The target was a putative quinol monooxygenase from Sphingomonadaceae.

Target sequence: MHALFLTHSSTPGRRDELEAVWRRHMMPAIDANDGHLVYIYSFGTDPDTVGAFQLYRSKEDADAFVQSPAYLAYLNEARPLLAHDPDVTILEPRWVKGA

Starting antibody Fv, with the heavy (H:) and light (L:) chains each numbered sequentially: VH: QVQLQQSDAELVKPGASVKISCKASGYFFALGIFHWVKQKPEQGLEWIGYIKLIDGSAKYNEKFKGKATLTADKSSSTAYMQLNSLTSEDSAVYFCKMFAYMYWGQGTTLTVSS VL: DIVMTQSQKFMSTSLGNRVSVTCKASQNIGEYLAWFQQKPGQSPKTLIYSASNRDSGVPDRFTGSGSGTDFTLTINNVQSEDLAEYFCQQAKSSPWTFGGGTKLEIK

In silico complex, binder last:
């Protein structure tokens, strides 16, 4: 298993637009992807912050998804809505409940 | 608007090594993955491998293990490919590309000649 | 390894015609296929991703179709600037293999 945690910062006032882009491209692709064991898309308490926790079946599945057509379409539409590059933390799961 | 700038063409002798660079500029994401591709004249494209910028981990096509070594410098957003023990079969244009499909470097021509 | 086969190495056509470039995968790759155009002396340029989605700035006369193992790039109303080589690539699994290419000539 392989995990990622991403934090995105939208430009001020545009977090709902960023979510709409994610729902259009990412949500259907994630839902259809057997390589995703868990995906949690969350708003932060800061109005411009989004956090995304991802648990993949393998590192290879993670690498494939971030190179997938849906991910590329998401990035192209999301880019003007982001304040800066997302922060990315790579995680190795040691214990998982419910996955 | 990611742009990939590769290092200049190289003319080298058999047995030497060469290191080709690929620098990403413009709006850049932390999950940058650099792919390397070989194209010989009048032949198709061969995938060499990729390197992840964030942690420097690489994956190779088995055909190129021992021939190619991929490294990256996160602080400069630059990927490198070293080719060892060069022969005339290594004469080709080498491309870097990012995100599998969308961004290609301009190519680096390698000529291995006595 | 997934073998990508472009059975036509060369094609010749006239301005305004319709041409189809085919690509066959040795196993099911879903829609994980891209098409590239490479003009002489240039780097490849992405035309199609996800089998059927045109990249930004690609003219409507380029269309991609297919899924699974059989894929087609169709060029309608061929223009003189379409003189190029066309490659497919699968993105389903490593190694990320390419088709052998199809050179399009315009009479």
């Amino acid at each position: 298993m392989h995990a990622l945690f991403l934090t995105h910062s939208s430009t001020p006032g545009r977090r709902d637009e960023l979510e709409a882009v994610w729902r259009r491209h990412m949500m259907p692709a994630i839902d259809a992807n057997d390589g995703h064991l868990v995906y949690i898309y969350s708003f932060g308490t800061d109005p411009d912050t989004v956090g995304a926790f991802q648990l993949y079946r393998s590192k290879e599945d993670a690498d494939a998804f971030v190179q997938s057509p849906a991910y590329l379409a998401y990035l192209n539409e999301a880019r003007p809505l982001l304040a800066h590059d997302p922060d990315v933390t790579i995680l190795e799961p040691r214990w998982v409940k419910g996955a | 608007q990611v742009q990939l700038q590769q290092s200049d063409a190289e003319l080298v002798k058999p047995g030497a090594s060469v290191k080709i660079s690929c620098k990403a500029s413009g709006y850049f994401f932390a999950l940058g993955i650099f792919h390397w591709v070989k194209q010989k004249p009048e032949q198709g494209l061969e995938w060499i491998g990729y390197i992840k910028l964030i942690d420097g981990s690489a994956k190779y096509n088995e055909k190129f293990k021992g021939k190619a070594t991929l490294t990256a410098d996160k602080s400069s957003s630059t990927a490198y490919m070293q080719l060892n023990s060069l022969t005339s079969e290594d004469s080709a244009v080498y491309f870097c590309k990012m995100f599998a499909y969308m961004y290609w470097g301009q190519g680096t021509t390698l000529t291995v000649s006595s | 390894d997934i073998v990508m086969t472009q059975s036509q190495k060369f094609m010749s056509t006239s301005l305004g015609n319709r041409v189809s470039v085919t690509c066959k995968a040795s196993q099911n790759i879903g829609e994980y296929l891209a098409w590239f155009q490479q003009k002489p002396g240039q780097s490849p340029k992405t035309l199609i991703y996800s089998a059927s989605n045109r990249d930004s700035g690609v003219p409507d006369r380029f269309t991609g179709s297919g899924s699974g193992t059989d894929f087609t790039l169709t060029i309608n109303n061929v223009q003189s600037e379409d003189l190029a080589e066309y490659f497919c690539q699968q993105a389903k699994s490593s190694p990320w293999t390419f088709g052998g290419g199809t050179k399009l000539e315009i009479k």

All structures, and every gain, loss or tie described here, were computed rather than measured.

The first variant was H:Ile33→Val, and its predicted effect was unfavorable for binding. The isoleucine, in CDR-H1, had packed against target Gln67, whereas the valine variant could not be placed on the target with confidence. Valine is one carbon shorter and may have lacked the reach, but there were no reliable contacts to check that against.

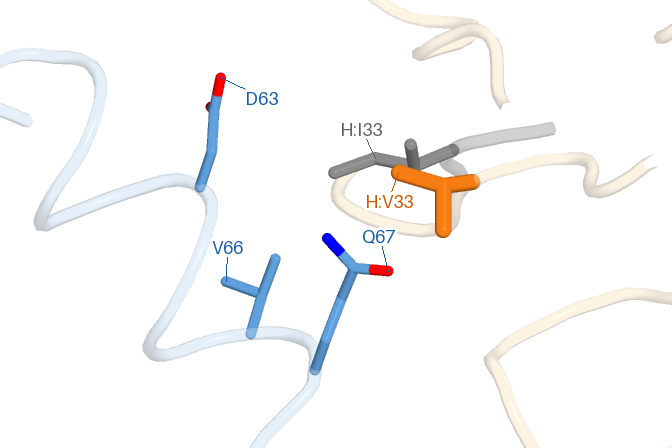
H:Ile33→Val beside target Asp63, Val66 and Gln67, with the old side chain in gray, the new one in orange and target residues in blue. In every panel, a dashed line is a polar contact in that particular model; the text goes by what most predictions agree on, which may be fewer bonds.

The H:Ile33→Phe variant was a keeper, predicted to bind better, and became the running best. Where isoleucine had met only Gln67, the ring lay across target Asp63, Val66 and Gln67. Elsewhere, H:Tyr27 picked up target Asp85 and H:Asp55 lost target Ile90. Together with the valine result, this suggested that the helix face had room for a larger, flatter side chain.

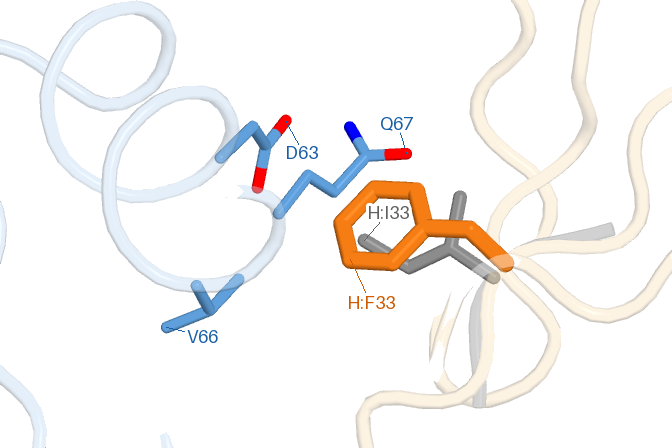
H:Ile33→Phe with target Asp63, Val66 and Gln67.

With L:Ser50→Gly, the expectation was stronger binding than the running best, so it was carried forward. This CDR-L2 serine had packed on target Pro69 and hydrogen-bonded to its backbone, while glycine only grazed it. H:Asp55 regained Ile90 and H:Tyr27 let go of Asp85. The contacts did not explain the gain, though removing the side chain may have let the loop settle more comfortably.

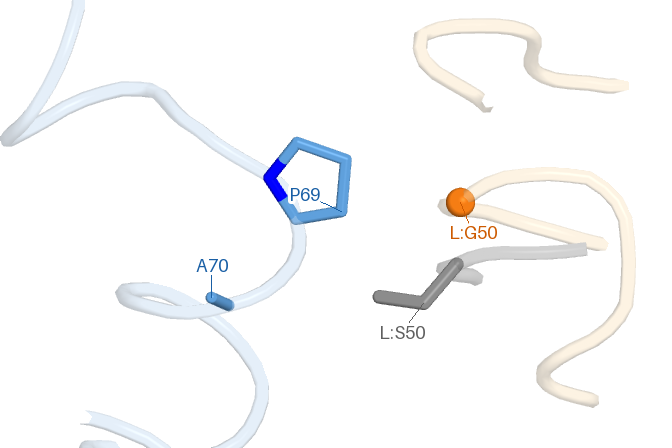
L:Ser50→Gly with target Pro69 and Ala70.

Under L:Tyr49→Trp plus L:Ser94→Phe, predicted binding was impaired, and the pair was discarded. The framework tyrosine had packed on target Leu72 and Ala73 and hydrogen-bonded to Asn76. Tryptophan kept that packing and added Pro69, but gave up the hydrogen bond. In CDR-L3, the serine had made no lasting contact, and phenylalanine merely brushed target Gln67. Either replacement, or their combination, could have caused the loss.

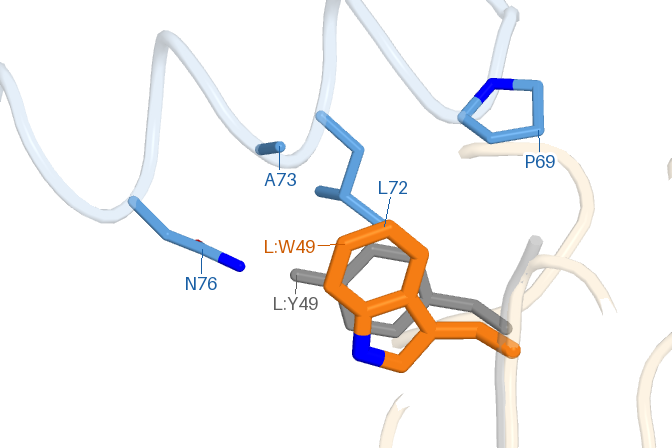
L:Tyr49→Trp with target Pro69, Leu72, Ala73 and Asn76.

Next came H:Leu31→Lys with H:Asp55→Asn, predicted to be far looser than the running best and not kept. The CDR-H1 leucine had sat against target Val66 and Val88. Lysine kept Val88 and hydrogen-bonded to Tyr71, but lost Val66. In CDR-H2, the aspartate had formed a salt bridge with target Lys59 and packed on Ile90, whereas asparagine kept only a faint touch on Ile90. Putting a charge in a greasy patch and breaking an ion pair were both plausible costs, which this variant could not separate.

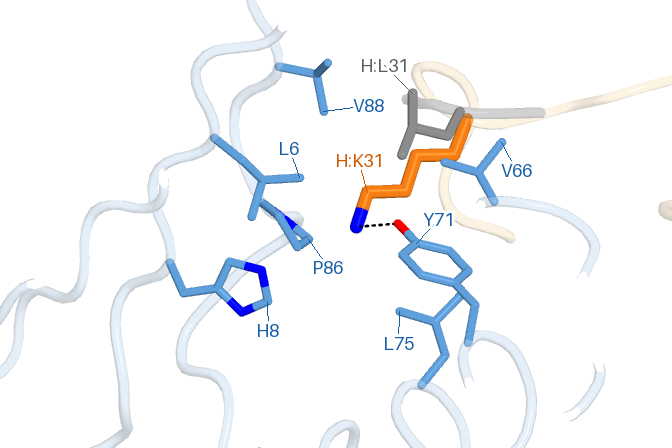
H:Leu31→Lys with target residues including Val66, Tyr71 and Val88.

For H:Ile54→Tyr, the computed effect on binding was unfavorable, so isoleucine stayed. Both side chains packed from CDR-H2 onto the target strand at Val88 and Ile90, and tyrosine even added a hydrogen bond to the Val88 backbone. Its neighbor H:Asp55, however, lost Ile90. The compact, branched side chain may simply have fitted this strand better than a long ring.

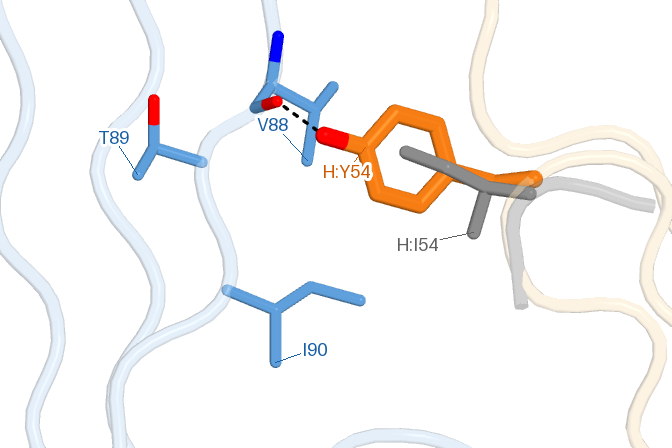
H:Ile54→Tyr with target Val88, Thr89 and Ile90.

The H:Leu31→Tyr variant brought no predicted gain or loss, and leucine remained. Tyrosine held on to target Val88 but not Val66, and H:Asp55 again slipped off Ile90. The site apparently accepted an uncharged ring without rewarding it.

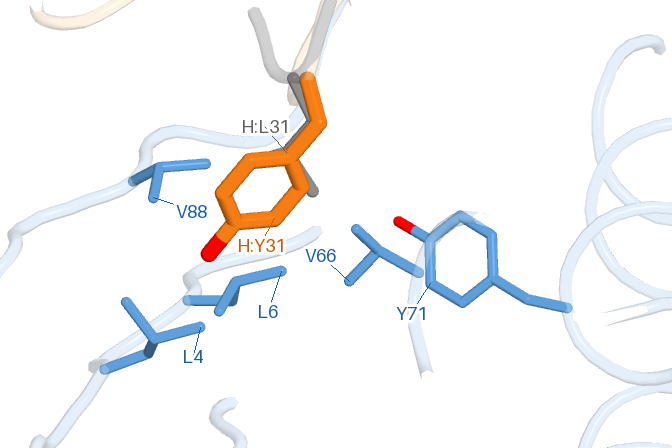
H:Leu31→Tyr with target residues including Val66, Tyr71 and Val88.

Pairing H:Met102→Asp with L:Trp96→Tyr was expected to give binding on par with the running best, and neither replacement was adopted. The methionine in CDR-H3 had packed on target Leu72, and the tryptophan in CDR-L3 on Gln67. Neither new residue made a steady contact. Those two contacts may have been worth little, or something unseen may have offset their loss.

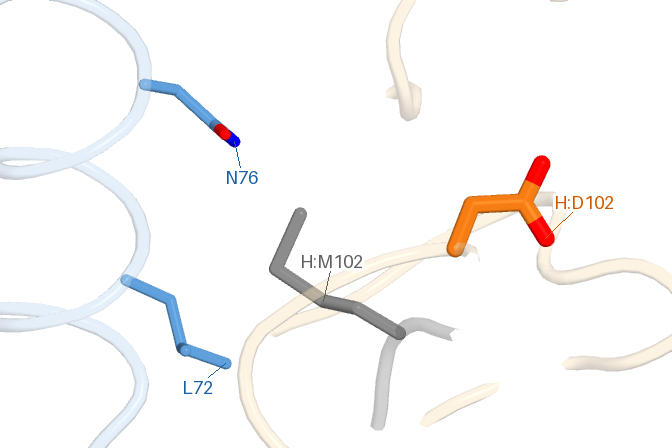
H:Met102→Asp with target Leu72 and Asn76.

Under H:His35→Lys, modelled binding was impaired, so histidine was retained. Both versions of this CDR-H1 residue hydrogen-bonded to target Gln67. With lysine, though, H:Phe33 lost its packing on Gln67, while H:Phe99 gained Val66. A flexible, charged side chain may have unsettled the packing around the glutamine even though the hydrogen bond survived.

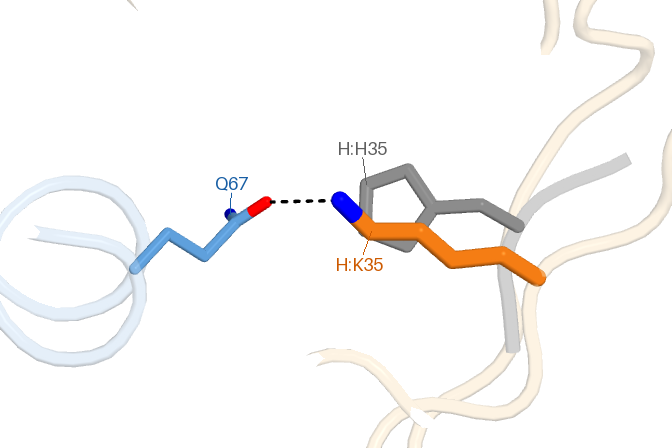
H:His35→Lys with target Gln67.

H:Tyr101→Leu came out as probably indistinguishable from the running best in predicted binding, and was not taken up. Both side chains packed from CDR-H3 on target Leu72. A plain hydrophobic surface seemed sufficient here, with no evident need for the ring or its hydroxyl.

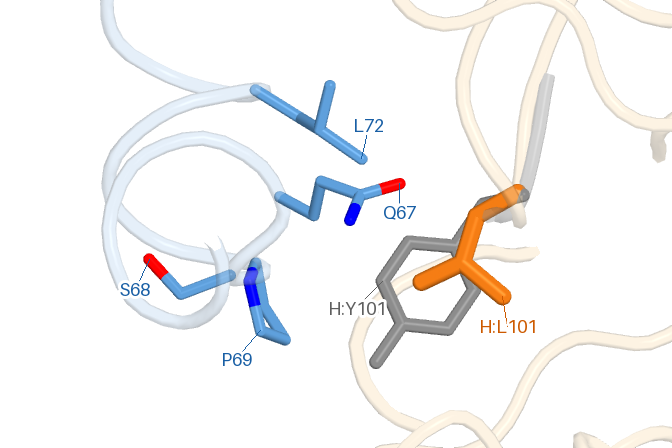
H:Tyr101→Leu with target Gln67, Ser68, Pro69 and Leu72.

For H:Ala100→Pro together with L:Tyr49→Trp, the predicted effect was favorable, making this the new running best. The CDR-H3 alanine had only skimmed target Gln67, whereas proline packed on Leu75. Tryptophan again covered Pro69, Leu72 and Ala73 at the price of the Asn76 hydrogen bond. Elsewhere, H:Tyr27 gained packing and a hydrogen bond with Asp85, H:Phe29 reached Tyr71, and H:Tyr101 left Leu72.

Proline may have stiffened the loop in a useful shape while the indole broadened the nonpolar contact. Neither was tried alone, however, and the same tryptophan had been part of a losing pair, so the credit belonged to the combination.

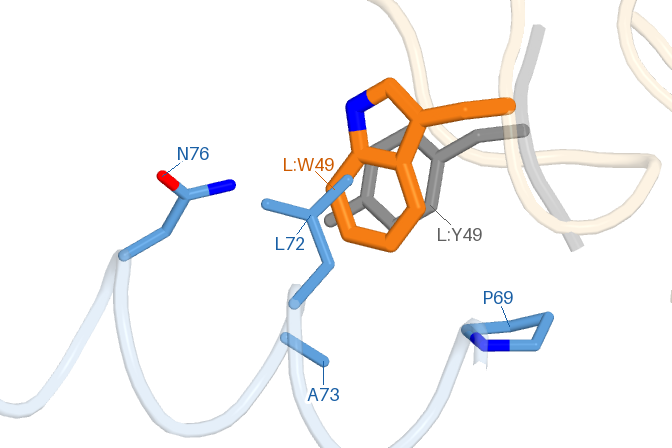
L:Tyr49→Trp with target Pro69, Leu72, Ala73 and Asn76.

The H:Asp55→Asn variant, now a single replacement, was predicted to bind worse and was dropped. The salt bridge to target Lys59 vanished, leaving only a slight contact with Ile90. H:Tyr50 gained a hydrogen bond to target Asp63, and H:Lys52 packed on Asp63 and no longer sat near the like-charged Lys59, but that did not make up the difference. Since asparagine is about the size of aspartate, the charge was probably what mattered. The larger loss in the earlier pair hinted that H:Lys31 had added its own cost, although the backgrounds differed.

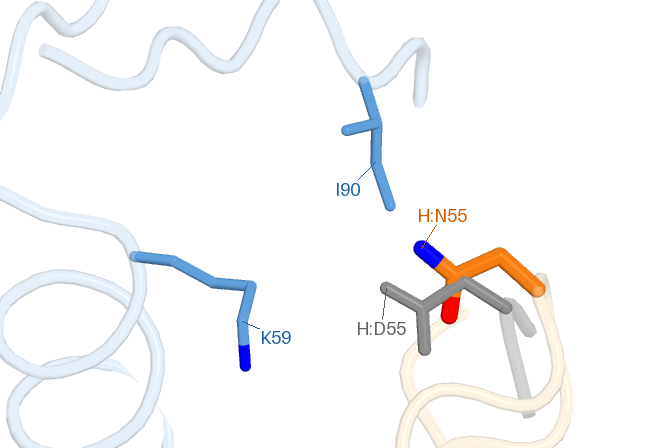
H:Asp55→Asn with target Lys59 and Ile90.

With L:Trp49→Met, the expectation was much weaker binding than the running best, and tryptophan stayed. The indole had spanned target Pro69, Leu72 and Ala73, but methionine reached only Leu72, and H:Met102 lost its own contact with that leucine. Hydrophobicity alone appeared insufficient: this stretch of helix seemed to need a broad, rigid face.

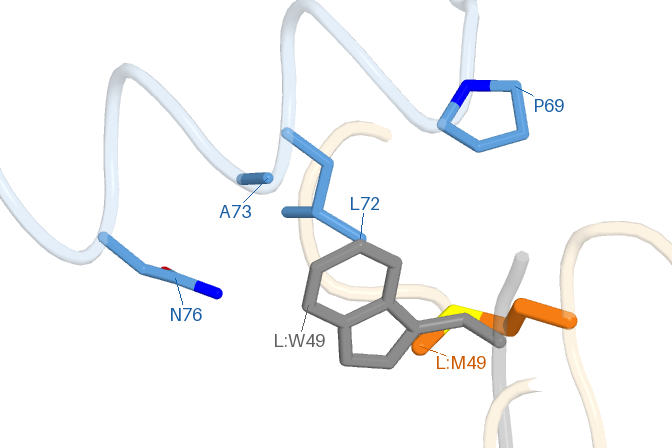
L:Trp49→Met with target Pro69, Leu72, Ala73 and Asn76.

Under H:Leu31→Phe, predicted binding was preserved, and the running best was left unchanged. Phenylalanine kept target Val66 and Val88 and also reached Leu4, while H:Lys52 gained packing on Asp63. The extra contacts brought no clear benefit, which fitted the tyrosine result and suggested that leucine already covered this patch adequately.

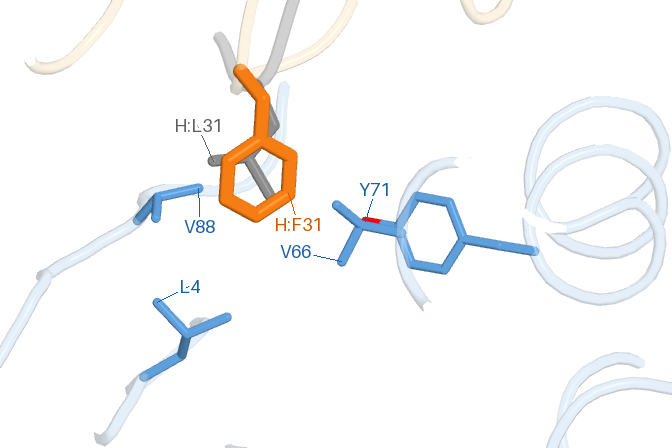
H:Leu31→Phe with target Leu4, Val66, Tyr71 and Val88.

H:Phe29→Met was predicted to be looser than the running best and was set aside. The CDR-H1 phenylalanine had nestled among target Tyr71, Leu75 and Pro86. Methionine lost all of these and barely reached Asp85. As at L:49, a flexible chain seemed a poor substitute for a ring that touched several residues at once.

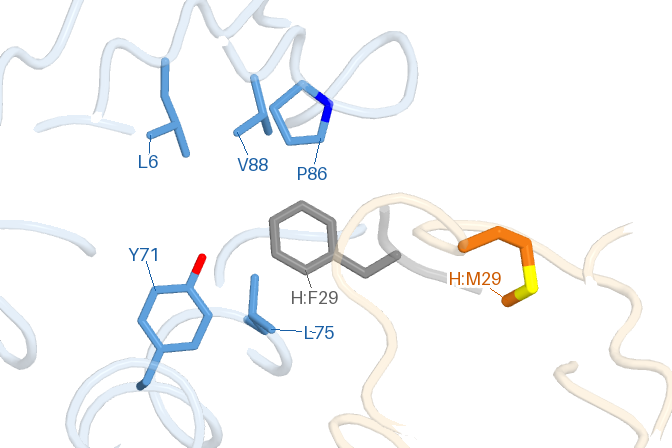
H:Phe29→Met with target residues including Tyr71, Leu75 and Pro86.

The best design overall carried H:Ile33→Phe, H:Ala100→Pro, L:Tyr49→Trp and L:Ser50→Gly. It was predicted to bind far better than the starting antibody, with a confidently modelled interface.

Final sequence: VH: QVQLQQSDAELVKPGASVKISCKASGYFFALGFFHWVKQKPEQGLEWIGYIKLIDGSAKYNEKFKGKATLTADKSSSTAYMQLNSLTSEDSAVYFCKMFPYMYWGQGTTLTVSS VL: DIVMTQSQKFMSTSLGNRVSVTCKASQNIGEYLAWFQQKPGQSPKTLIWGASNRDSGVPDRFTGSGSGTDFTLTINNVQSEDLAEYFCQQAKSSPWTFGGGTKLEIK

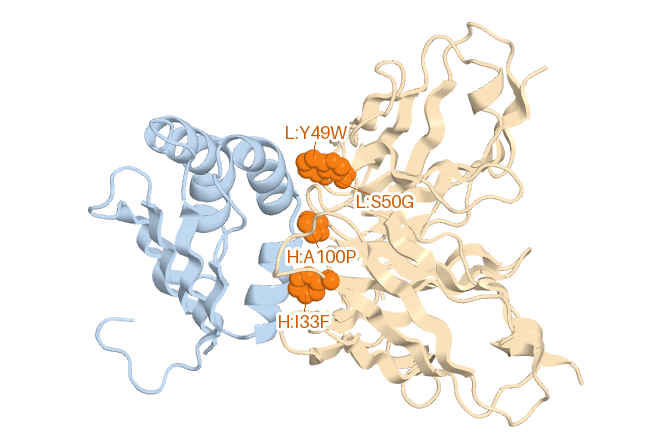
The whole final complex, with the target in pale blue, the binder in pale orange and the side chains that differ from the start as orange spheres.

Taken together, the predictions favored broad aromatic side chains against the target's helical surface: H:Phe33 over Asp63, Val66 and Gln67, H:Phe29 among Tyr71, Leu75 and Pro86, and L:Trp49 across Pro69, Leu72 and Ala73. The tryptophan's advantage over tyrosine was seen only alongside H:Pro100, which packed on Leu75. Next to Pro69, glycine was preferred to serine at L:50.

On the strand around Val88 and Ile90, moderate hydrophobic side chains were enough. Isoleucine beat tyrosine at H:54, and rings did no better than leucine at H:31. Among the polar contacts, the predictions favored a negative charge at H:55 facing target Lys59 and histidine at H:35 facing Gln67. The final model also paired H:Lys52 with target Asp63 and H:Lys59 with target Glu60, though neither was varied. H:101 tolerated leucine, and H:102 and L:96 tolerated a joint change.

The predictions argued against shrinking H:33, exchanging the rings at H:29 or L:49 for methionine, neutralizing H:55, and placing lysine at H:35 or, less certainly, at H:31. An added hydrogen bond or contact was not in itself a reliable sign of better predicted binding.